The site on this target, a DUF5839 family protein from Liquorilactobacillus hordei, posed a mixed chemical problem. Lysines and an aspartate lay among aliphatic side chains on its strands and loops, so an antibody Fv had to cover greasy surface without leaving buried charges unpaired.

Target sequence: MYTSINTILAKHLANDKIYMWFIPKGIGRSRAKIGKIAYVATTHGTKTVKIVGVANVKHASKKFKNVFKILD

Starting Fv: VH: QVQLVQSGAEVKKPGASVKVSCKASGYTFTDYLMHWVRQAPGQGLEWMGYILALNGYIEYNQKFKDRVTMTRDTSTSTVYMELSSLRSEDTAVYYCARLTGDGSYRSYWGQGTLVTVSS VL: DVVMTQSPLSLPVTLGQPASISCRSSQSFLARDGYYYLHWFQQRPGQSPRRLIYKVSDRASGVPDRFSGSGSGTDFTLKISRVEAEDVGVYYCSQSSYDPRTFGGGTKVEIK

Predicted structure:
């Protein structure tokens, strides 16, 4: 895993489509591992997602809504 | 329009392996999971697992964990399911499916591949 | 595993009459986000399955409004308000809240 990751690829529970969310500094980017659960911002409020990948995306903070928390 | 086209029927002997392909079209292949579901003759549906096309992430039904392998080829938009150590009880129609992925709530299924395991 | 049990197994129905199919789970499968991910699929003779209902009650696009779903806890129902000839087939409930995802045993709807 790159120390420079800033983005999760994740799915809503019981959904097959993959979306991306930005991981703000300070919430523990190193915990962003495949299989972990995260709370993320959406247009419909905070939602629970499952992490299925990680990435480093240029300007991710402007492109994607935030991860709020990554659960153990 | 979304289409999933599977490889043709197979006849196998106990102990052999089978590899079924599923070619996707009509959507962004790498954005979605692909599921495999099987249906024994005259019986119901059984979930086998899924693969994420983008990075190859997999979840298997534990029932099949030691015998099933799922792979994909993004250059051909194709997923594969291989089941090894076949038994007569593995005789079934095998489906690939994109089950939930957008606000339409539609599911998309391949046409099914009959695998017959007999002596 | 969450075991899904359907009743009846066979449902002969007069054309134009209502039909009701029950699905019961062996345990609660309430997801972490507070929803039951309970779905209904239809498989017409000789065809692949298709989704009718997502998440208890949301009809998939293109599904007629004569199909409706309801339920909570461990008990869920699919209703067809007026059965048509095209509704012949096998209906499956399914849960996707927890792995392994599981299906009910099916209910065969026939016109009598």
């Amino acid at each position: 895993m790159y120390t420079s990751i800033n983005t999760i690829l994740a799915k809503h529970l019981a959904n097959d489509k993959i979306y991306m969310w930005f991981i703000p500094k300070g919430i523990g980017r190193s915990r962003a591992k495949i299989g972990k659960i995260a709370y993320v911002a959406t247009t419909h409020g905070t939602k629970t997602v499952k992490i299925v990948g990680v990435a480093n995306v240029k300007h991710a903070s402007k492109k994607f809504k935030n991860v709020f928390k990554i659960l153990d | 329009q979304v289409q999933l086209v599977q490889s043709g029927a197979e006849v196998k002997k106990p102990g052999a392996s089978v590899k079924v392909s599923c070619k996707a079209s009509g959507y962004t292949f790498t954005d979605y999971l692909m599921h495999w579901v099987r249906q024994a003759p005259g019986q119901g549906l059984e979930w086998m697992g899924y693969i994420l096309a983008l990075n190859g992430y997999i979840e298997y039904n534990q029932k099949f964990k030691d015998r099933v392998t799922m792979t994909r080829d993004t250059s051909t938009s194709t997923v594969y399911m291989e089941l090894s150590s076949l038994r007569s009880e593995d005789t079934a129609v095998y489906y690939c499916a994109r089950l939930t992925g957008d606000g339409s709530y539609r599911s998309y299924w391949g046409q099914g591949t009959l695998v017959t395991v007999s002596s | 595993d969450v075991v899904m049990t359907q009743s009846p197994l066979s449902l002969p129905v007069t054309l134009g009459q209502p039909a009701s199919i029950s699905c019961r789970s062996s345990q609660s499968f309430l997801a972490r986000d507070g929803y039951y991910y309970l779905h209904w699929f239809q498989q017409r003779p000789g065809q692949s399955p298709r989704r009718l209902i997502y998440k208890v009650s949301d009809r998939a696009s293109g599904v007629p409004d004569r199909f409706s779903g309801s339920g909570s806890g461990t008990d869920f129902t699919l209703k067809i308000s007026r059965v048509e000839a095209e509704d012949v087939g096998v209906y499956y409930c399914s849960q996707s809240s927890y792995d392994p995802r599981t299906f009910g045993g099916g209910t065969k709807v026939e016109i009598k």

All structures and outcomes were computed, so the effect of each substitution was inferred rather than measured. The prefixes H: and L: mark the binder's heavy and light chains, and unprefixed residues belong to the target. Numbering is sequential along each chain and follows no antibody convention.

In the starting model, H:H35 and the backbones of H:L33, H:L99 and H:T100 hydrogen-bonded to the loop residue D16, which also formed a salt bridge with L:R101. CDR-H2 covered L9, I18, I34 and V52, H:E59 paired with K50, and L:Y37 lay against A14. Each trial was built on and compared with the reference, the best design up to that point.

## Trial 1: CDR-L3

The L:Y98L and L:D99E variant was predicted to be a stronger binder than the starting design, and it became the reference. Neither original residue had held a steady contact. L:L98 still had none, but L:E99 formed a salt bridge with K50, plausibly because glutamate reaches further than aspartate. H:Y32 also gained packing on D16, and an unfavorable approach between the positive charges of L:R101 and K11 disappeared. The contribution of each substitution was not isolated.

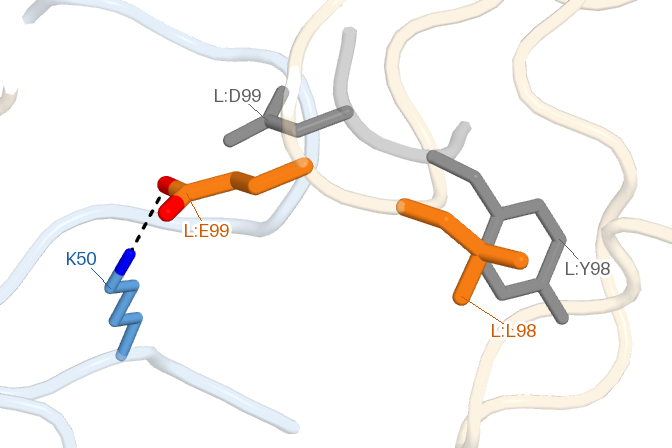
L:D99E and L:Y98L are shown with K50, with old side chains in gray, new ones in orange and target residues in blue. These views use one predicted model apiece and draw its polar contacts as dashes; some don't hold up in repeat predictions, and the text doesn't count them.

## Trial 2: CDR-H2 and CDR-H3

H:Y50W with H:L99S gave a predicted loss of affinity, and the reference was kept. H:Y50 had grazed K11, K50 and V52, while H:L99 had bonded to D16 through its backbone. The variant could not be placed reliably on the target. Serine has the same backbone donor, so crowding by tryptophan or loss of leucine's support for the loop were possible causes.

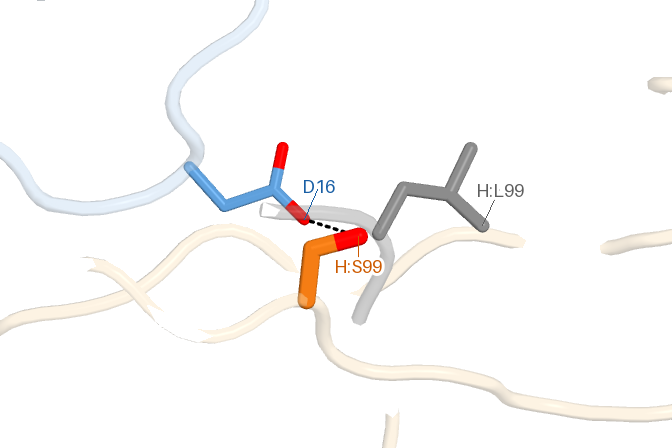
H:L99S is shown with D16.

## Trial 3: Charged positions in both chains

The variant carrying H:L33K, H:E59S, H:G101D and L:D33Y fell far below the reference in predicted binding. H:L33 had packed against K11, D16 and I18, and H:E59 had paired with K50. H:G101 had lightly touched N15, D16 and K17, as L:D33 had L13 and T48. No dependable binding mode emerged. Lysine beside K11, aspartate beside D16 and removal of a salt bridge were all plausible liabilities.

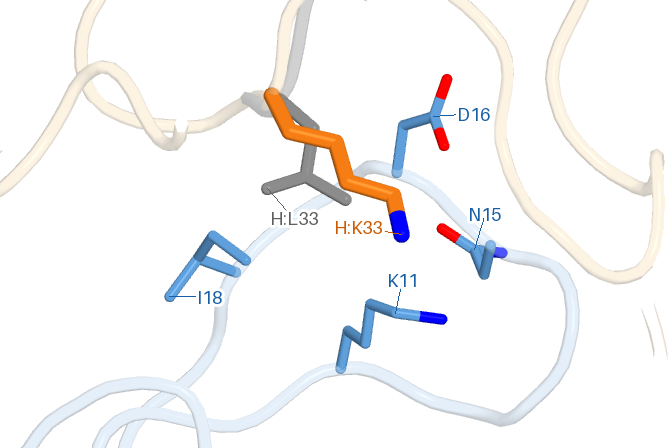
H:L33K is shown with K11, N15, D16 and I18, with the variant laid onto the earlier design's pose.

## Trial 4: CDR-H1 and CDR-L3

With H:L33F and L:R101Y, the predicted interaction was reinforced, and this variant became the reference. H:F33 kept leucine's packing on K11 and D16 and its backbone bond to D16, but leaned on V52 instead of I18. L:R101 had by then only brushed D16, and L:Y101 only brushed K11. New hydrogen bonds joined H:Y50 to K50 and H:T100 to the A14 backbone, while H:L52 and H:L54 lost packing on V52 and L9, respectively. The phenyl ring may have filled its nonpolar space better, although removing a positive charge near K11 could also have helped.

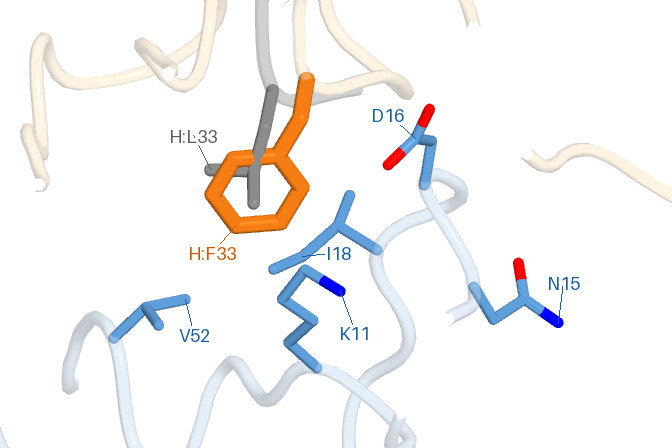
H:L33F is shown with K11, N15, D16, I18 and V52.

## Trial 5: CDR-H1 and CDR-L1

H:M34L and L:Y36T rendered the binder less potent in the prediction and were set aside. Neither position contacted the target steadily, before or after. L:D33 gained packing on L13, but H:Y50 lost its contacts with K11 and K50, and H:T100 lost its bond to A14. Any effect was probably indirect, through loop positioning.

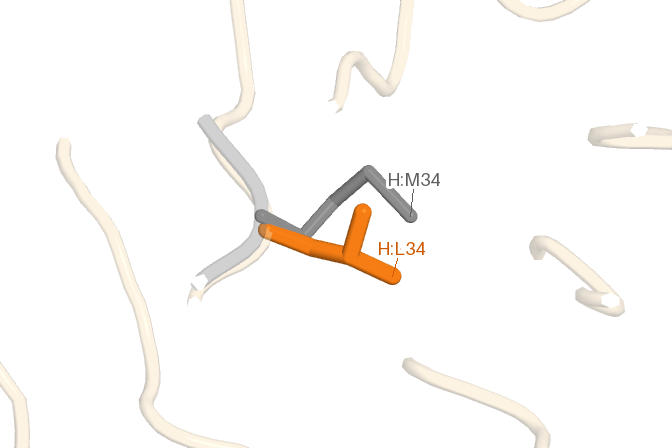
H:M34L is shown, with no target residue close enough to be drawn.

## Trial 6: Four tyrosines

The combination of H:Y57S, L:Y37F, L:Y54L and L:Y101R was a far weaker predicted binder than the reference. H:Y57 had covered I34 and V52, and L:Y37 had covered L13 and A14. The framework residue L:Y54 had skimmed L13 and A14, and L:Y101 had skimmed K11. The variant's position on the target was uncertain. Serine offers little surface for hydrophobic packing, making H:Y57S a reasonable but unproven suspect.

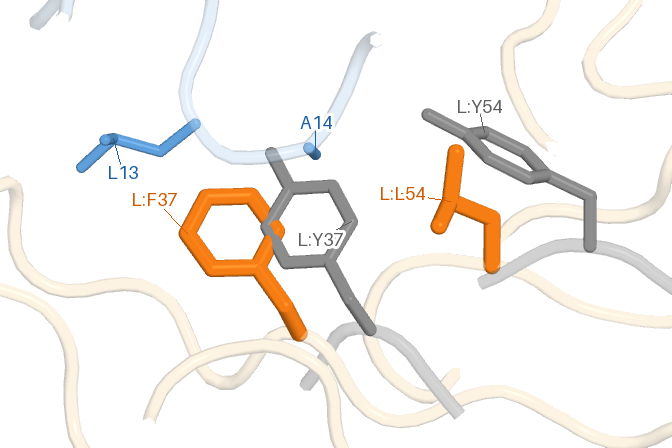
L:Y37F and L:Y54L are shown with L13 and A14.

## Trial 7: CDR-L1

L:Y35N with L:Y36T produced a drop in predicted affinity, leaving the reference unchanged. Neither the tyrosines nor their replacements made steady target contacts. Packing appeared between H:L52 and V52, L:R32 and I37, and L:D33 and L13, whereas H:Y50 left K11 and H:T100 lost its bond to A14. These offsetting shifts did not clearly explain the result.

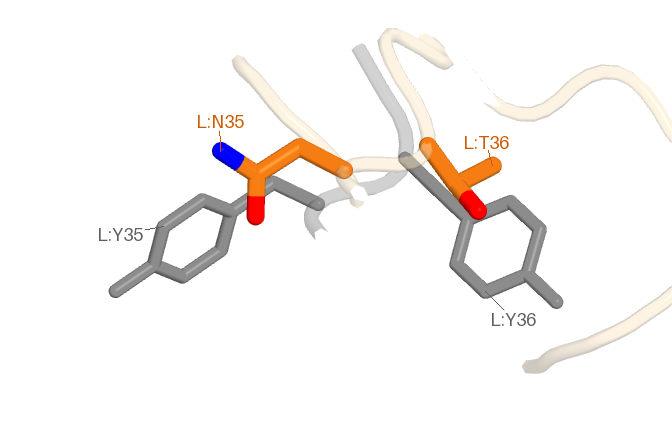
L:Y35N and L:Y36T are shown, with no target residue near enough to be drawn.

## Trial 8: CDR-H1 and CDR-H2

For the H:Y32W and H:L54N variant, predicted binding roughly matched that of the reference, which was retained. Tryptophan packed on D16 and K17 as tyrosine had, and asparagine, like leucine, made only glancing contact with L9. The bond from H:T100 to A14 was lost again, this time at no evident cost. Both positions appeared to allow some variation.

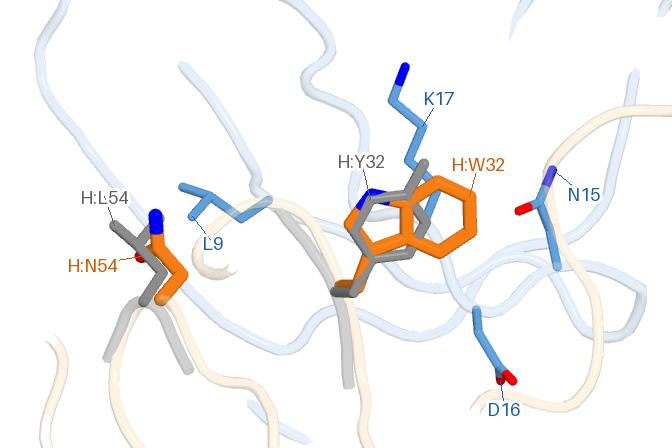
H:Y32W and H:L54N are shown with L9, N15, D16 and K17.

## Trial 9: CDR-H1 and CDR-L1

With H:F33Y and L:A31F, the modelled interaction was severely undermined, and the reference stood. H:F33 had sat against K11, D16 and V52, and L:A31 had just reached L13. No reliable complex was obtained. A hydroxyl may have been hard to bury at the first position, or a ring too bulky at the second.

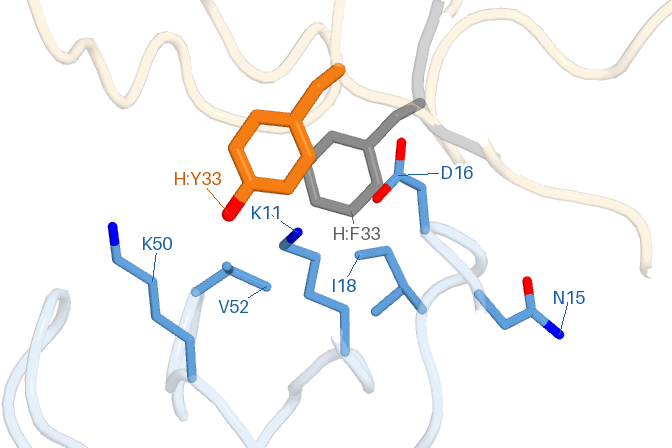
H:F33Y is shown with K11, N15, D16, I18, K50 and V52.

## Trial 10: CDR-L1

L:R32F and L:Y37H were expected to make the binder far less potent than the reference. L:R32 had been in marginal contact with I37, T48 and L71, and L:Y37 had packed on L13 and A14. The variant had no trustworthy placement. Histidine, being smaller and more polar than tyrosine, may have covered that nonpolar patch poorly, but the phenylalanine could not be excluded as a cause.

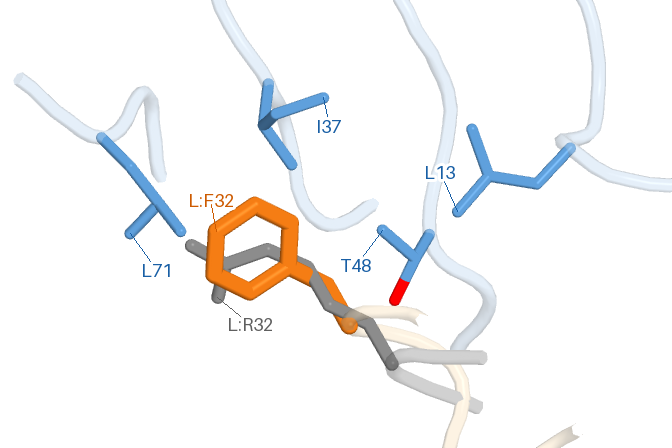
L:R32F is shown with L13, I37, T48 and L71.

## Trial 11: CDR-H3 and CDR-L3

As a variant of the reference, H:T100I with L:E99D was a much weaker predicted binder. H:T100 had packed on A14 and N15, bonding to the A14 backbone through its side chain and to D16 through its own backbone. L:E99 had paired with K50. The new contacts could not be established. Isoleucine replaced a hydroxyl with extra bulk beside a polar loop, and aspartate restored a side chain that had earlier failed to pair with K50, so both may have contributed.

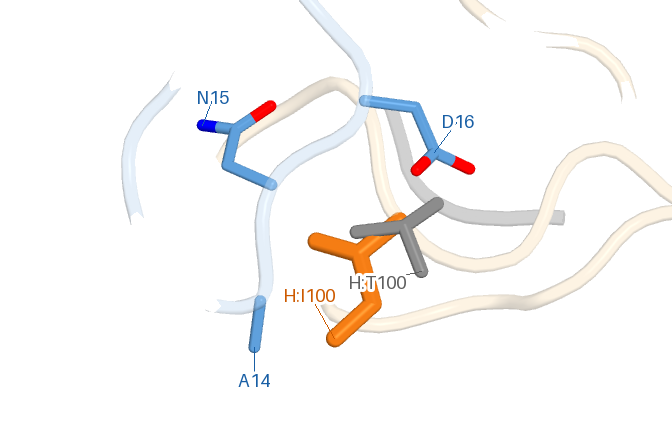
H:T100I is shown with A14, N15 and D16.

## Trial 12: Four CDRs

H:M34L, H:L54R, L:Y36T and L:A60V together gave a large predicted gain in affinity, and all were carried into the new reference. Only H:R54 contacted the target steadily. Where leucine had grazed L9, arginine packed on both L9 and I18, presumably using its long aliphatic stem. H:D31 gained packing on K17, H:L52 returned to V52, and H:Y50 left K11. H:T100 traded its A14 bond and its backbone-to-backbone bond with D16 for a side-chain bond to the D16 backbone.

H:M34L and L:Y36T had been unfavorable as a pair in trial 5, which pointed to H:L54R as the likeliest source of the gain. An indirect contribution from L:A60V, or from the combination, remained possible.

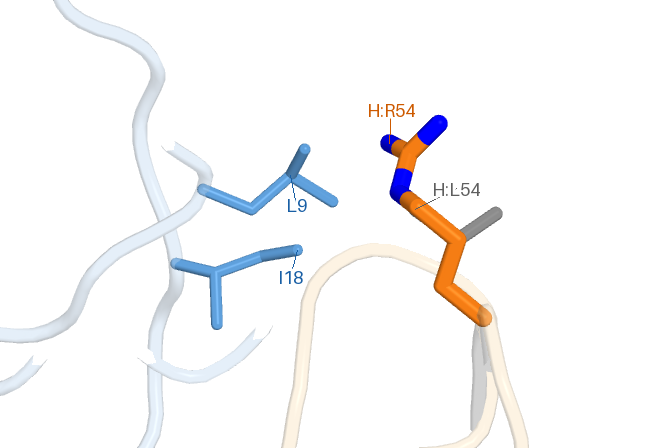
H:L54R is shown with L9 and I18.

## Trial 13: CDR-H1 and CDR-L1

The H:Y32P and L:Y37K variant greatly underperformed the reference in predicted binding. The two tyrosines had packed on D16 and K17, and on L13 and A14, respectively. Without them, no credible binding mode was found. Proline may have distorted CDR-H1 next to its backbone bonds with the target, while lysine brought charge to a nonpolar patch.

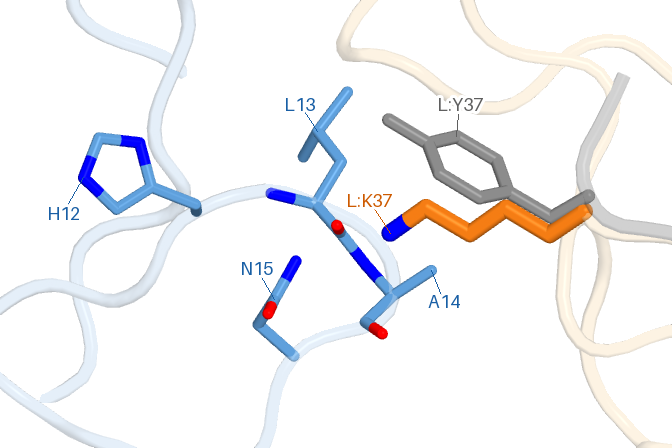
L:Y37K is shown with target residues H12, L13, A14 and N15, with the variant laid onto the earlier design's pose.

## Trial 14: The heavy-chain CDRs

H:D31E, H:E59P, H:L99N and H:Y105H sharply undermined the computed interaction and were not retained. H:D31 had packed on K17 and bonded backbone to backbone with I18, and H:E59 had only skirted K50. The H:L99 backbone had bonded to D16, and H:Y105 to N15. The variant's placement was unreliable, so no single cause could be assigned. As in trial 2, a smaller polar residue had replaced H:L99, hinting that leucine supported the loop.

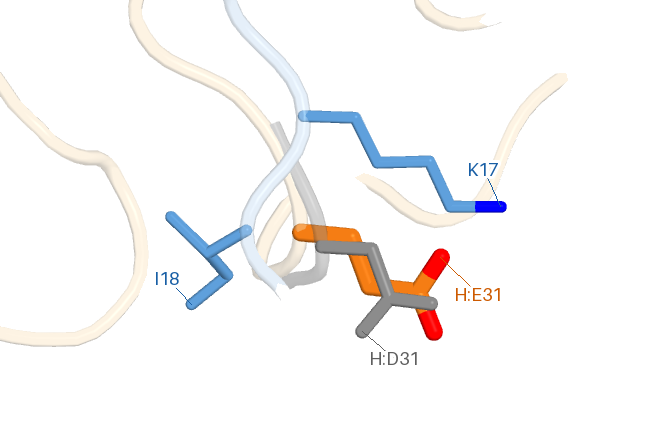
H:D31E is shown with K17 and I18.

## Trial 15: CDR-H3 and CDR-L1

H:D102E and L:A31V left the binder far less potent than the reference in the prediction. Glutamate kept aspartate's packing and salt bridge with K17 but lost its hydrogen bond to Y19. Valine packed on L13 and T48, where alanine had only brushed L13. H:Y50 and L:Y101 engaged K11, and H:T100 packed on A14. However, the contacts of H:L52 with V52, H:Y105 with N15 and L:R32 with I37 were lost. The longer acid may have disturbed the polar network of CDR-H3, though these mixed changes did not fully account for so large a drop.

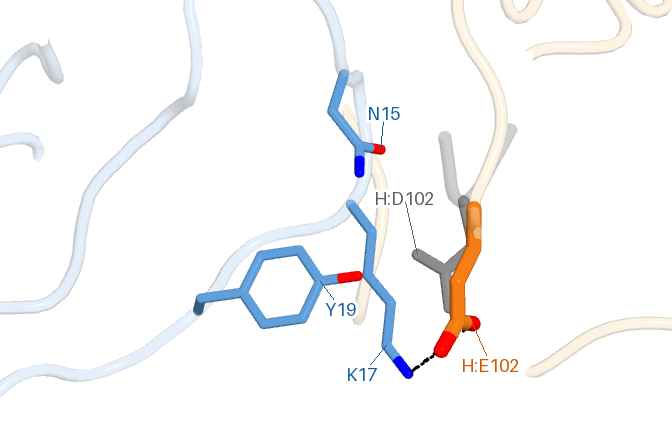
H:D102E is shown with N15, K17 and Y19.

## Trial 16: CDR-H2 and CDR-H3

The H:N55K and H:Y105S variant was predicted to be a far weaker binder than the reference. H:N55 had bonded to the V52 backbone, whereas the longer lysine bonded to that of V54, and H:L52 lost its packing on V52. H:S105 made no steady contact, apparently being too short to replace the tyrosine's bond to N15. H:T100 switched from a side-chain to a main-chain bond with the D16 backbone. Side-chain reach seemed relevant at both positions, although their effects were not separated.

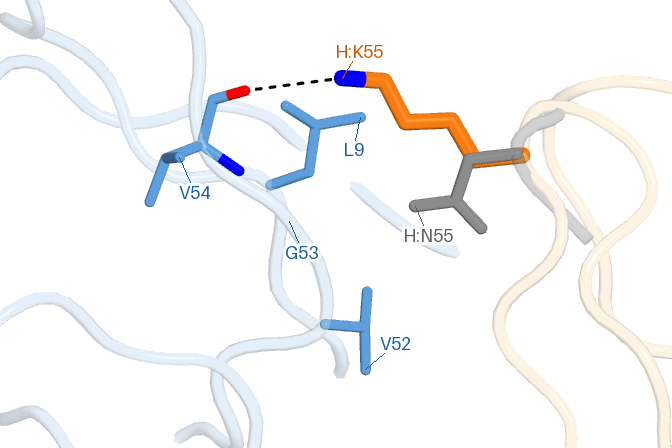
H:N55K is shown with L9, V52, G53 and V54.

## Final design and site preferences

The best design was that of trial 12, which had a confidently modelled interface and was predicted to bind far better than the start. It carried H:L33F, H:M34L, H:L54R, L:Y36T, L:A60V, L:Y98L, L:D99E and L:R101Y.

Final Fv: VH: QVQLVQSGAEVKKPGASVKVSCKASGYTFTDYFLHWVRQAPGQGLEWMGYILARNGYIEYNQKFKDRVTMTRDTSTSTVYMELSSLRSEDTAVYYCARLTGDGSYRSYWGQGTLVTVSS VL: DVVMTQSPLSLPVTLGQPASISCRSSQSFLARDGYTYLHWFQQRPGQSPRRLIYKVSDRVSGVPDRFSGSGSGTDFTLKISRVEAEDVGVYYCSQSSLEPYTFGGGTKVEIK

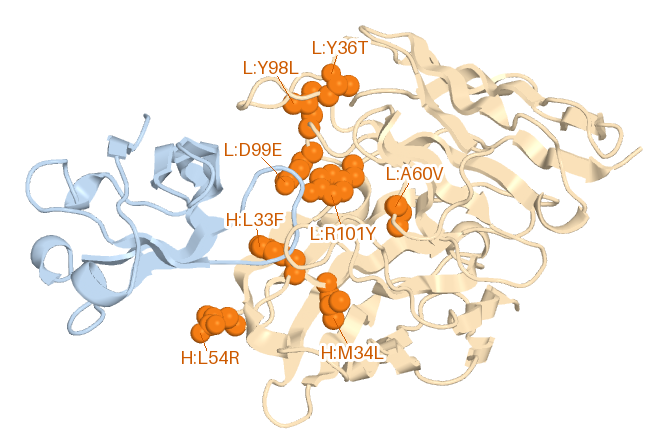
The whole final complex is shown with the target in pale blue, the binder in pale orange and the side chains that differ from the start as orange spheres.

Every trial combined substitutions, so preferences at single positions remained inferences. The predictions favored a close polar fit around the loop from N15 to I18. D16 was held by H:H35, H:T100 and the backbones of H:F33 and H:L99, and the backbone of I18 was paired with that of H:D31. A short acid at H:D102 served both K17 and Y19, a long hydrogen-bonding side chain at H:Y105 reached N15, and an aromatic ring at H:Y32 lay on D16 and K17.

Around this core, the predictions favored a nonpolar ring at H:F33 against K11, I18 and V52, with leucine at H:L52 beside it and the long side chain of H:R54 across L9 and I18. Tyrosines suited H:Y57, over I34 and V52, and L:Y37, over L13 and A14. A short amide at H:N55 met the V52 backbone, and glutamate at L:E99 had the reach to pair with K50.

The predictions argued against placing positive charge near K11, putting a charge or hydroxyl on H:F33, enlarging L:A31, replacing L:Y37, and introducing proline into the contact loops. They also disfavored variants that changed the length or polarity of H:N55, H:L99, H:T100, H:D102 or H:Y105.